The target is an XRE family transcriptional regulator from Adlercreutzia, possibly a single domain of it.

Target sequence: MPRIGETGEFYRPVIDDAVLAYTAVHRINMDDFARDVMGMAPGTFSAKRRGLREFSLGETAKLARITGFSLDEAVCLGDGGAA

Starting minibinder sequence: MSEEEKKKFSKEQKKNLEIVLKRLKKRLKKVEKRAKKKGKGKEEVKEIKRLIKKFEAKIKKGKATLYELKRLWYMFYRIMRELA

Co-folded model of the target and the binder:
Amino acid sequence: MPRIGETGEFYRPVIDDAVLAYTAVHRINMDDFARDVMGMAPGTFSAKRRGLREFSLGETAKLARITGFSLDEAVCLGDGGAA
Amino acid sequence: MSEEEKKKFSKEQKKNLEIVLKRLKKRLKKVEKRAKKKGKGKEEVKEIKRLIKKFEAKIKKGKATLYELKRLWYMFYRIMRELA
Repeated sequence: MPRIGETGEFYRPVIDDAVLAYTAVHRINMDDFARDVMGMAPGTFSAKRRGLREFSLGETAKLARITGFSLDEAVCLGDGGAA
Repeated sequence: MSEEEKKKFSKEQKKNLEIVLKRLKKRLKKVEKRAKKKGKGKEEVKEIKRLIKKFEAKIKKGKATLYELKRLWYMFYRIMRELA
């Protein structure tokens, strides 16, 4: 049976890179980004960024739209070339 | 010197960009190993190396943008598909 790692966001590192870069280049505090942009508690956002909780599909789509990452590219990059 | 020089990244912002940079370098190592094993993608690896160095320099100058990162993601995406 597949482990949690298969259902874990294998593209999460790309998402996290996008969030780190976006907040840095726009000089936005991460906690403010979580509250004001993503509409969630900073602790919840931190947990999702670390992979302790998953971003929903809607949250992932929102992050892609805001930060400019491509989900298709992220899927490829996040897999790390497992083949 | 421009207004952009006044907007150097804070310590926290630079730290976050350095994390991104470190992850890009780690991905490059994986891609380089696979490219060598597959015997292709050598020129793309060289270009990715050049772009990473450019991004690193721009981070130090407070001039890094999402353009550099998006271009790197695209380059990684292209080579990862080629090496799949």

All structures and binding outcomes here are predictions drawn from computer models, not measurements.

What do Y74S and Y77K, both in the binder's fourth helix, do to the starting design, our first reference?

Result: Predicted binding is about the same, so neither mutation is kept. Binder Lys77 lies against target Glu73 and Cys76, as the tyrosine does, and adds a salt bridge to target Asp72. Its long aliphatic stem may stand in for the ring. Binder position 74 only grazes the target either way.

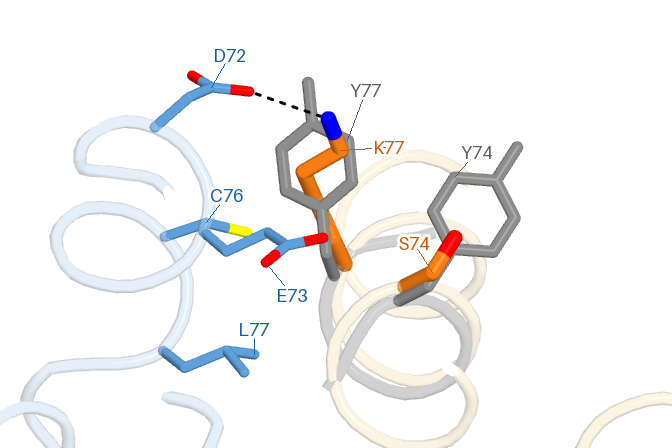
Y77K and Y74S near target Asp72, Glu73, Cys76 and Leu77, with old side chains gray, new ones orange and target residues blue. These views use one predicted model apiece and draw its polar contacts as dashes; the description keeps to bonds found in a majority of the models.

What happens when K7E and R81E reverse a charge near each end of the binder?

Result: Computed binding hardly moves, and the reference stands. Binder residue 7, in a loop, hydrogen-bonds to target Arg27 through its backbone, which glutamate does just as well. Binder Arg81 has only a marginal contact with target Cys76 to lose.

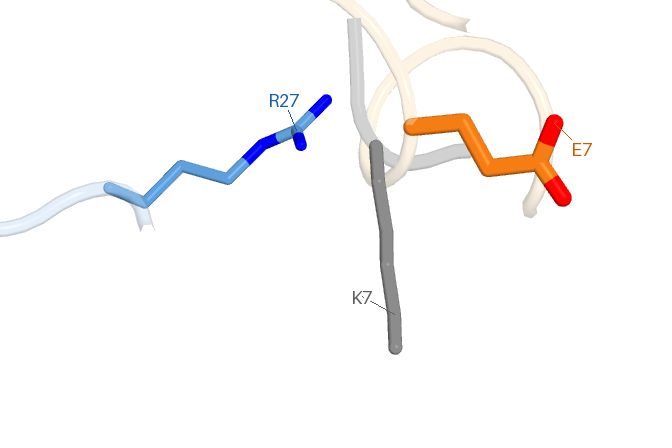
K7E beside target Arg27.

How does the binder respond to Q13R in its second helix and L69Y in its fourth?

Result: A large predicted loss rules out the pair. In the reference, binder Gln13 rests against target Ala24 and Arg27, while binder Leu69 skims target Asp17 and Ala21. The variant cannot be placed reliably. Repulsion between arginines or a buried tyrosine hydroxyl could be responsible, but neither is isolated.

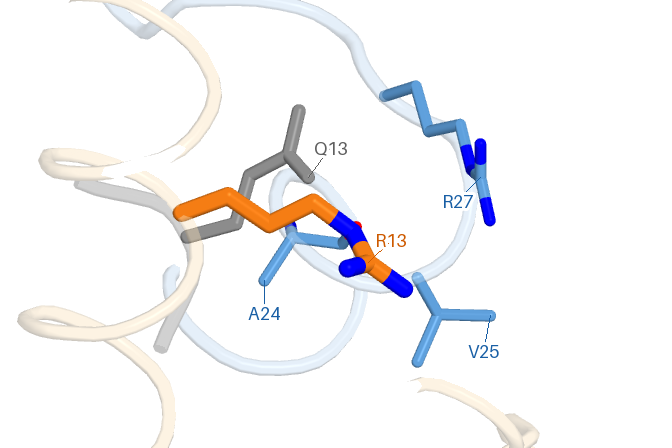
Q13R with target Ala24, Val25 and Arg27.

What comes of I19V and R34Q, both in the second helix?

Result: Binding is predicted to be similar, and neither is adopted. The smaller binder Val19 still reaches target Leu20. Binder Gln34 gives up the arginine's packing and backbone hydrogen bond at target Ala83, suggesting that this flexible-looking end of the target contributes little.

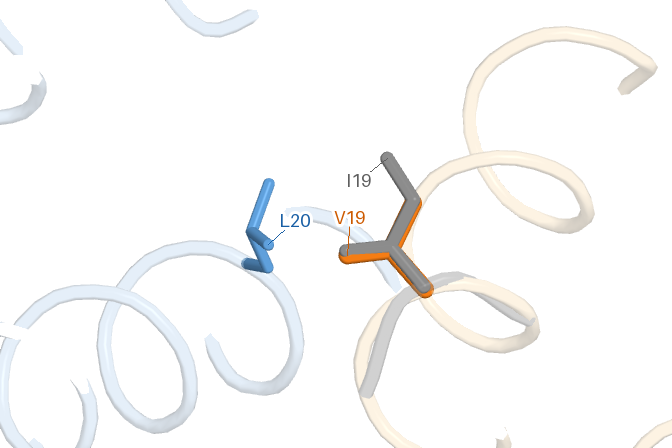
I19V next to target Leu20.

How do the loop mutations F9A and T65V fare?

Result: The variant is predicted to bind more weakly and is dropped. Binder Phe9 covers target Ala24 and Arg27, which alanine no longer reaches, and binder Lys7 loses its backbone hydrogen bond. The missing ring is a plausible cause, although T65V also removes a faint contact with target Val25.

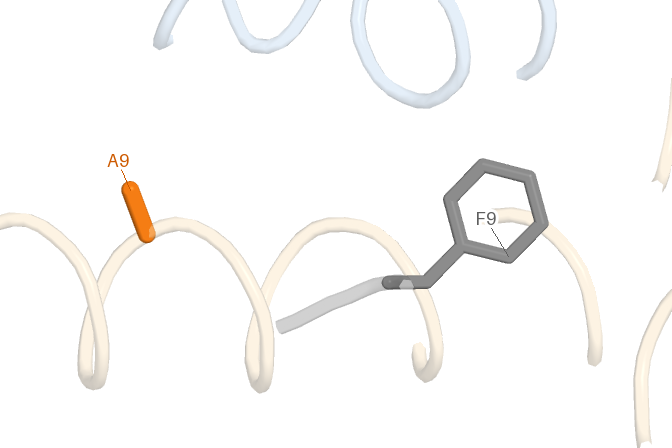
F9A, with the old binder laid onto the new pose and no target residue close enough to draw.

What is the effect of shortening one side chain with Q13N and enlarging another with K70R?

Result: The combination is computed to be unfavorable and is not kept. Binder Asn13 hydrogen-bonds to the backbone of target Ala24 but leaves target Arg27, while binder Arg70 loosens the fourth helix's contact with target Gly68. Binder Lys7 and Phe9 also lose contacts, perhaps outweighing the new bond.

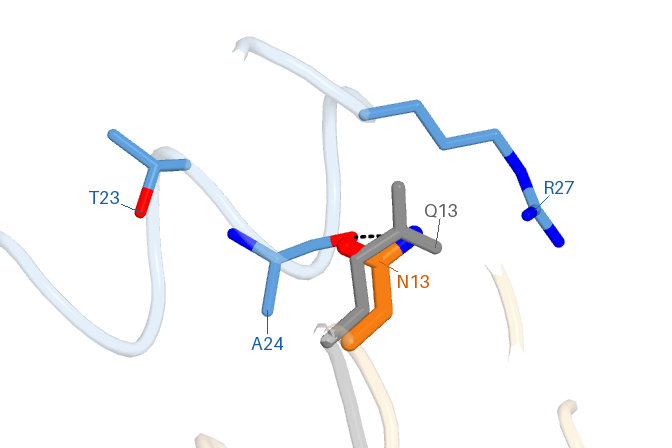
Q13N near target Thr23, Ala24 and Arg27.

What about exchanging hydrophobic residues in the fourth helix with L66M and F76L?

Result: This is a predicted gain, and the variant becomes the reference. Binder Met66 retains the leucine's contacts with target Ala21 and Tyr22 and extends to Val25, plausibly because a longer, flexible chain fits this nonpolar patch better. Binder residue 76 still just brushes target Leu77, and binder Arg27 gains a salt bridge to target Asp17. The credit cannot be divided between the mutations.

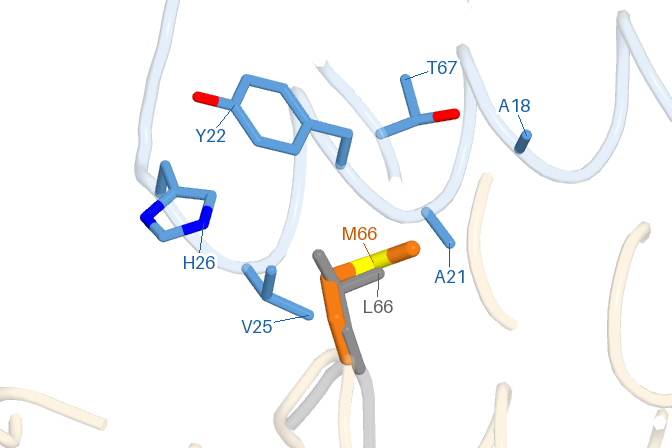
L66M among target Ala18, Ala21, Tyr22, Val25, His26 and Thr67.

With Met66 and Leu76 in place, what do F9Y and Q13M do?

Result: They are computed to be neutral and are left behind. Binder Met13 takes over the glutamine's contacts, so an amide seems unnecessary there. Binder Tyr9 keeps target Arg27 but loses Ala24 and Val25. The hydrogen bond from binder Lys7 and the salt bridge from binder Arg27 also disappear, without evident cost.

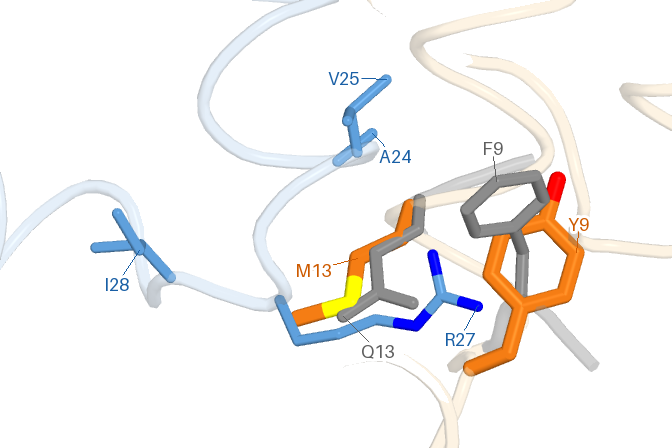
Q13M and F9Y with target Ala24, Val25, Arg27 and Ile28.

How does F9L perform together with K30E in the second helix?

Result: No clear change is predicted, so the reference holds. Binder Leu9 stays against target Arg27 while releasing Ala24 and Val25, which suggests that a sizable nonaromatic side chain suffices. Binder Glu30 forfeits only the lysine's glancing contact with target Asp79.

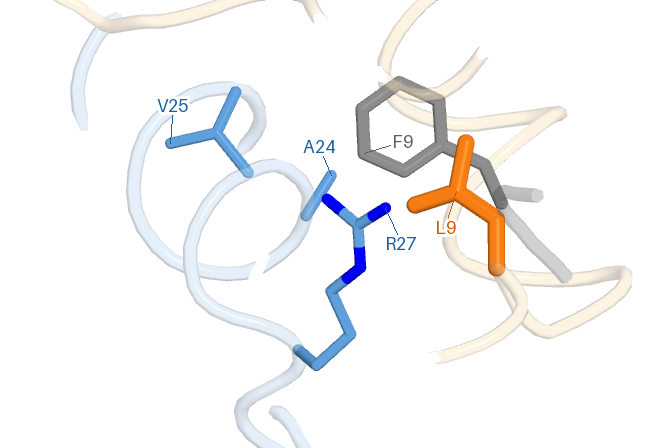
F9L near target Ala24, Val25 and Arg27.

What follows from K8D in the loop and Y77N in the fourth helix?

Result: The pair is predicted to diminish binding and is discarded. Binder residue 8 remains peripheral to target Arg27. Binder Asn77 still meets target Glu73 and Cys76 and adds Leu77, but binder Arg27 loses its hydrogen bond to that leucine's backbone, and binder Met80 leaves target Cys76. A short, polar residue may support this region poorly, though K8D could contribute.

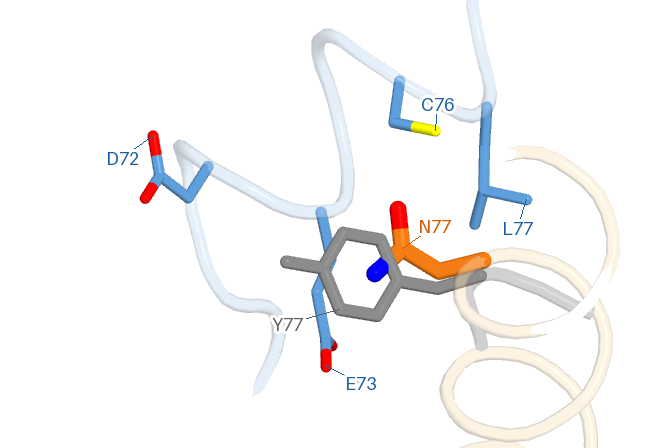
Y77N with target Asp72, Glu73, Cys76 and Leu77.

What if L69F adds a ring to the fourth helix while W73L removes one a turn away?

Result: The variant is predicted to bind more tightly and takes over as the reference. Binder Phe69 settles against target Asp17, Ala18 and Ala21, where the leucine only grazed Ala21. Binder Leu73 cedes Asp17 and Ala18 but keeps the tryptophan's hydrophobic partners, target Val14, Phe69 and Leu77, and adds Glu73. The mutations look complementary, with the ring now lying over small alanines and the leucine among larger side chains.

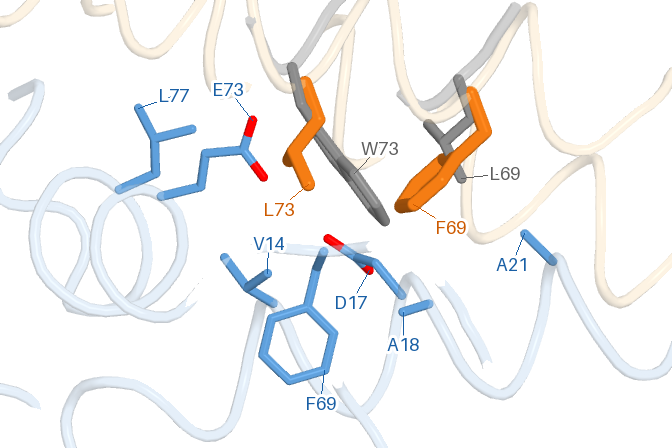
W73L and L69F against target Val14, Asp17, Ala18, Ala21, Phe69, Glu73 and Leu77.

Building on Phe69 and Leu73, what does swapping basic residues with K30R and R34K achieve?

Result: Predicted binding stays level, and the swap is not retained. Binder Arg30 leans on target Gly80, while binder position 34 has no lasting contact before or after. The target's tail again seems to offer little.

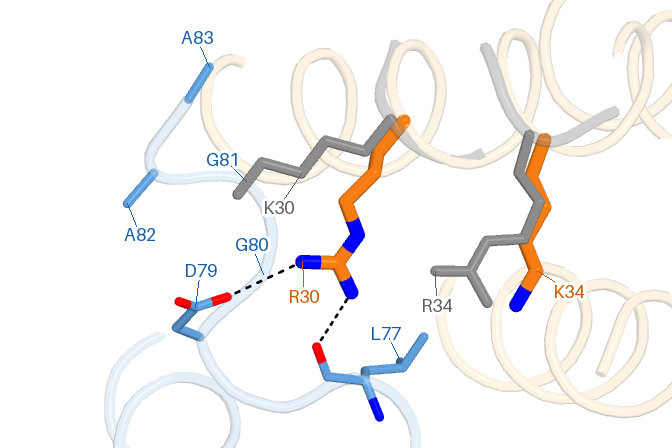
K30R and R34K near target Leu77 and the stretch from Asp79 to Ala83.

What happens when Y77N is paired with R23Q in the second helix?

Result: The pair is computed to be strongly unfavorable and is rejected. No dependable complex emerges. In the reference, binder Arg23 forms salt bridges with target Asp16 and Asp17, which neutral glutamine cannot do. That may compound the removal of binder Tyr77, which spans target Asp72, Glu73, Cys76 and Leu77.

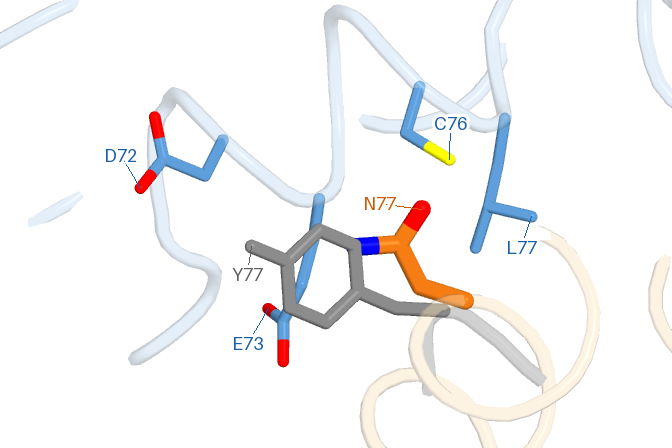
Y77N with target Asp72, Glu73, Cys76 and Leu77, the variant laid onto the earlier design's pose.

How does Q13N behave alongside E5V in the first helix?

Result: Modelled binding is essentially unchanged, and the reference remains. Binder position 5 stays clear of the target. Binder Asn13 now keeps both target Ala24 and Arg27, although binder Phe9 and Ile19 shed contacts. Asparagine is therefore tolerable in this setting.

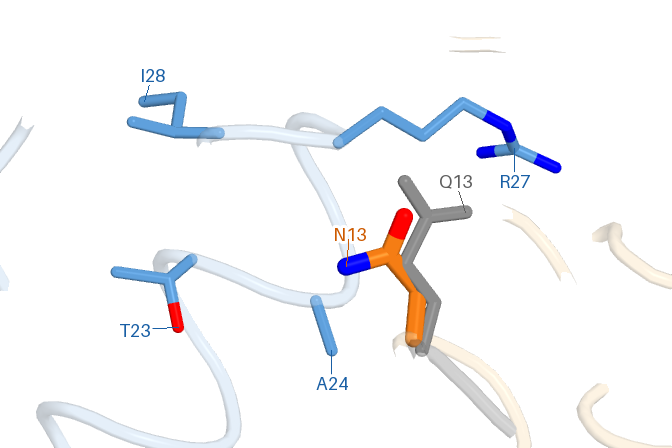
Q13N beside target Thr23, Ala24, Arg27 and Ile28.

And K70R, combined with V31A in the second helix?

Result: The prediction is about even, so neither is carried forward. Binder Arg70 lies against target Gly68 as the lysine does, and binder residue 31 makes no steady contact. The earlier loss with Q13N and K70R may thus reflect their combination or the older reference.

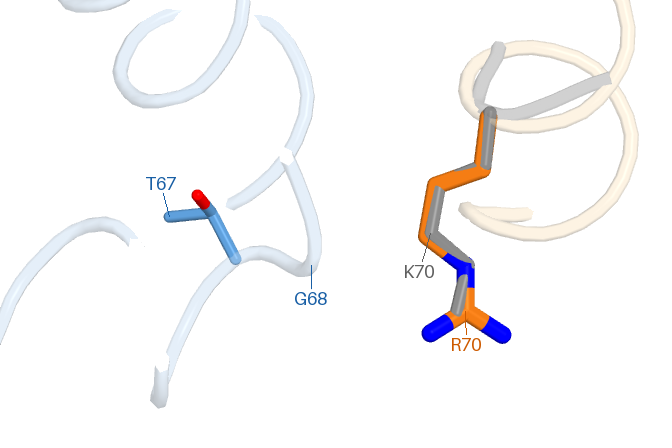
K70R near target Thr67 and Gly68.

What do R23A and R27K, a turn apart on the second helix, do?

Result: They are predicted to diminish binding sharply and are set aside. The variant has no trustworthy placement. Alanine cannot supply the salt bridges of binder Arg23. Lysine keeps the charge of binder Arg27 but may not bridge target Asp17 and the Leu77 backbone as its broad guanidinium group does. Both variants lacking Arg23 fare very poorly, though each carries another mutation.

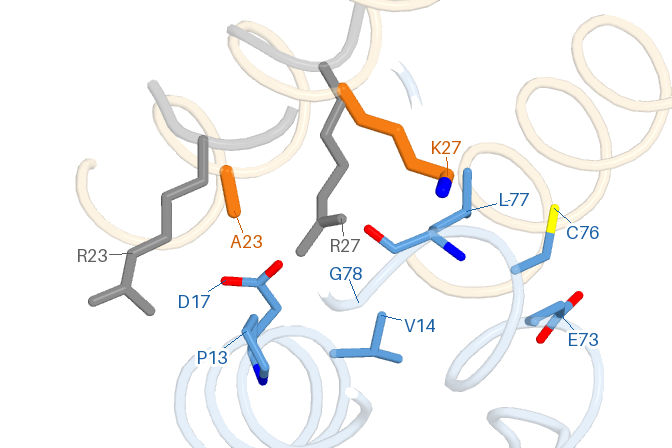
R27K and R23A near target Pro13, Val14, Asp17 and Leu77, the variant laid onto the earlier design's pose.

How do aromatic residues on the second helix, Q13F and V31W, work out?

Result: The predicted loss is large, and the reference is unchanged. Binder Phe13 adds target Ile28 to the glutamine's contacts, and binder Trp31 reaches target Gly80. However, binder Lys7 loses its hydrogen bond and binder Phe9 leaves target Ala24 and Val25. Crowding is possible, but similar losses were harmless earlier, so the contacts do not explain the size of the drop.

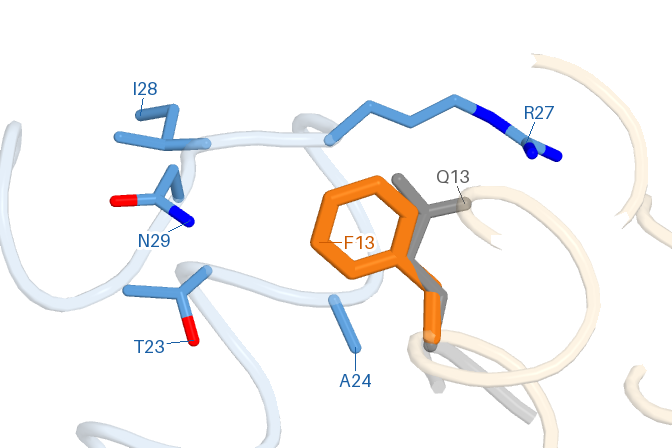
Q13F among target Thr23, Ala24, Arg27, Ile28 and Asn29.

What is the outcome of L73F and M80I in the fourth helix?

Result: The variant is predicted to bind more weakly and is passed over. Binder Phe73 keeps target Leu77 and gains Asp17 but abandons Val14, Phe69 and Glu73. Binder Ile80 adds target Cys76, and new hydrogen bonds form elsewhere. These apparently cannot replace the hydrophobic contacts, and a ring at 73 may fit badly beside binder Phe69.

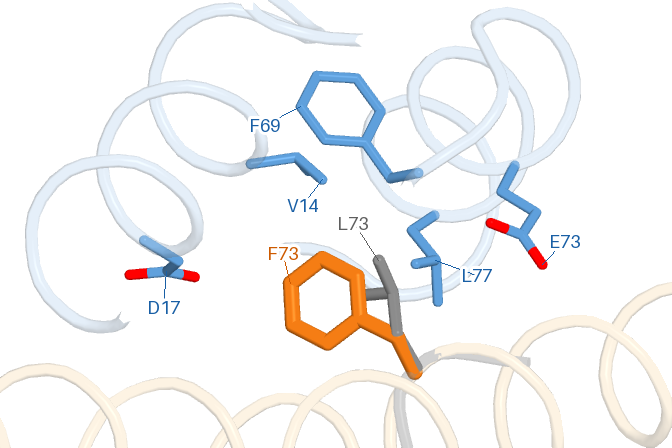
L73F with target Val14, Asp17, Phe69, Glu73 and Leu77.

What does making the binder's loops more hydrophobic with K8I and A64V do?

Result: The pair is computed to be unfavorable and is not adopted. Binder residues 8 and 64 still only skirt target Arg27 and Val25, respectively. Binder Glu12 gains contacts, while binder Phe9 and Leu17 leave target Val25 and binder Val20 leaves target Ala21. This hints at an indirect shift in the fit.

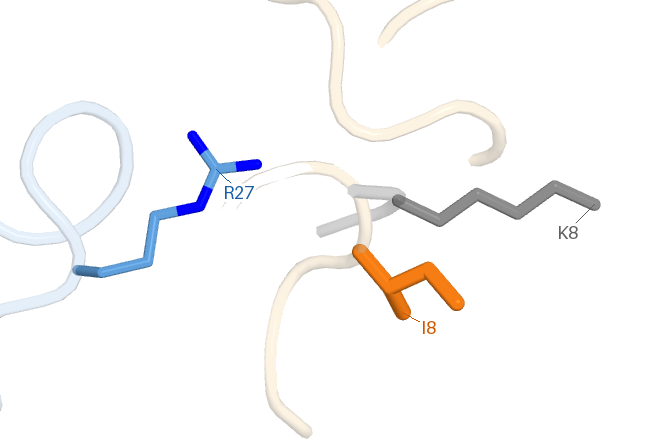
K8I beside target Arg27.

The best design carries L66M, F76L, L69F and W73L, and is predicted to bind far more tightly than the start, with a confidently modelled interface.

Final sequence: MSEEEKKKFSKEQKKNLEIVLKRLKKRLKKVEKRAKKKGKGKEEVKEIKRLIKKFEAKIKKGKATMYEFKRLLYMLYRIMRELA

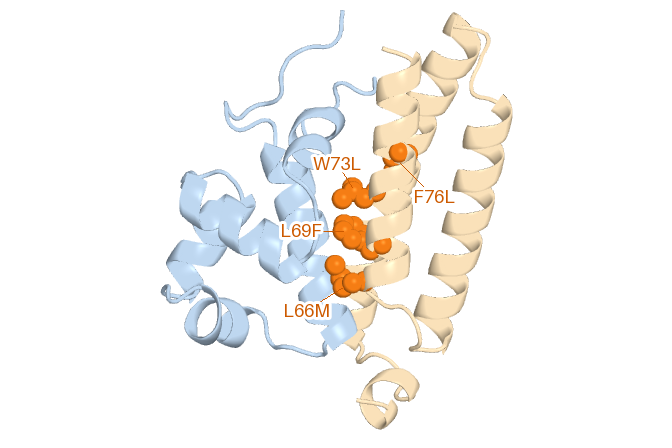
The final complex, with the target pale blue, the binder pale orange and side chains that differ from the start as orange spheres.

The predictions favor a binder whose fourth helix fits closely against the target's nonpolar surface. That means flexible Met66 over target Ala21, Tyr22 and Val25, aromatic Phe69 over target Ala18 and Ala21, and compact Leu73 against target Val14, Phe69 and Leu77, with binder Leu76 alongside. Binder position 77 appears to need a long side chain, tyrosine or lysine, across target Glu73 and Cys76.

On the second helix, they favor binder Arg23 and Arg27 facing the acidic patch of target Asp16 and Asp17, while binder Leu17, Ile19 and Val20 cover the neighboring hydrophobic surface. Near target Arg27, binder position 9 suits a sizable hydrophobic residue, and position 13 accepts glutamine, methionine or, in some settings, asparagine.

Because mutations come in pairs, the warnings are inferences. Avoid removing the acid-facing arginines, shrinking binder residues 9 or 77, putting arginine or phenylalanine at 13, or placing rings at both 69 and 73. Extra contacts with the target's tail and greasier residues at the rim bring no predicted benefit.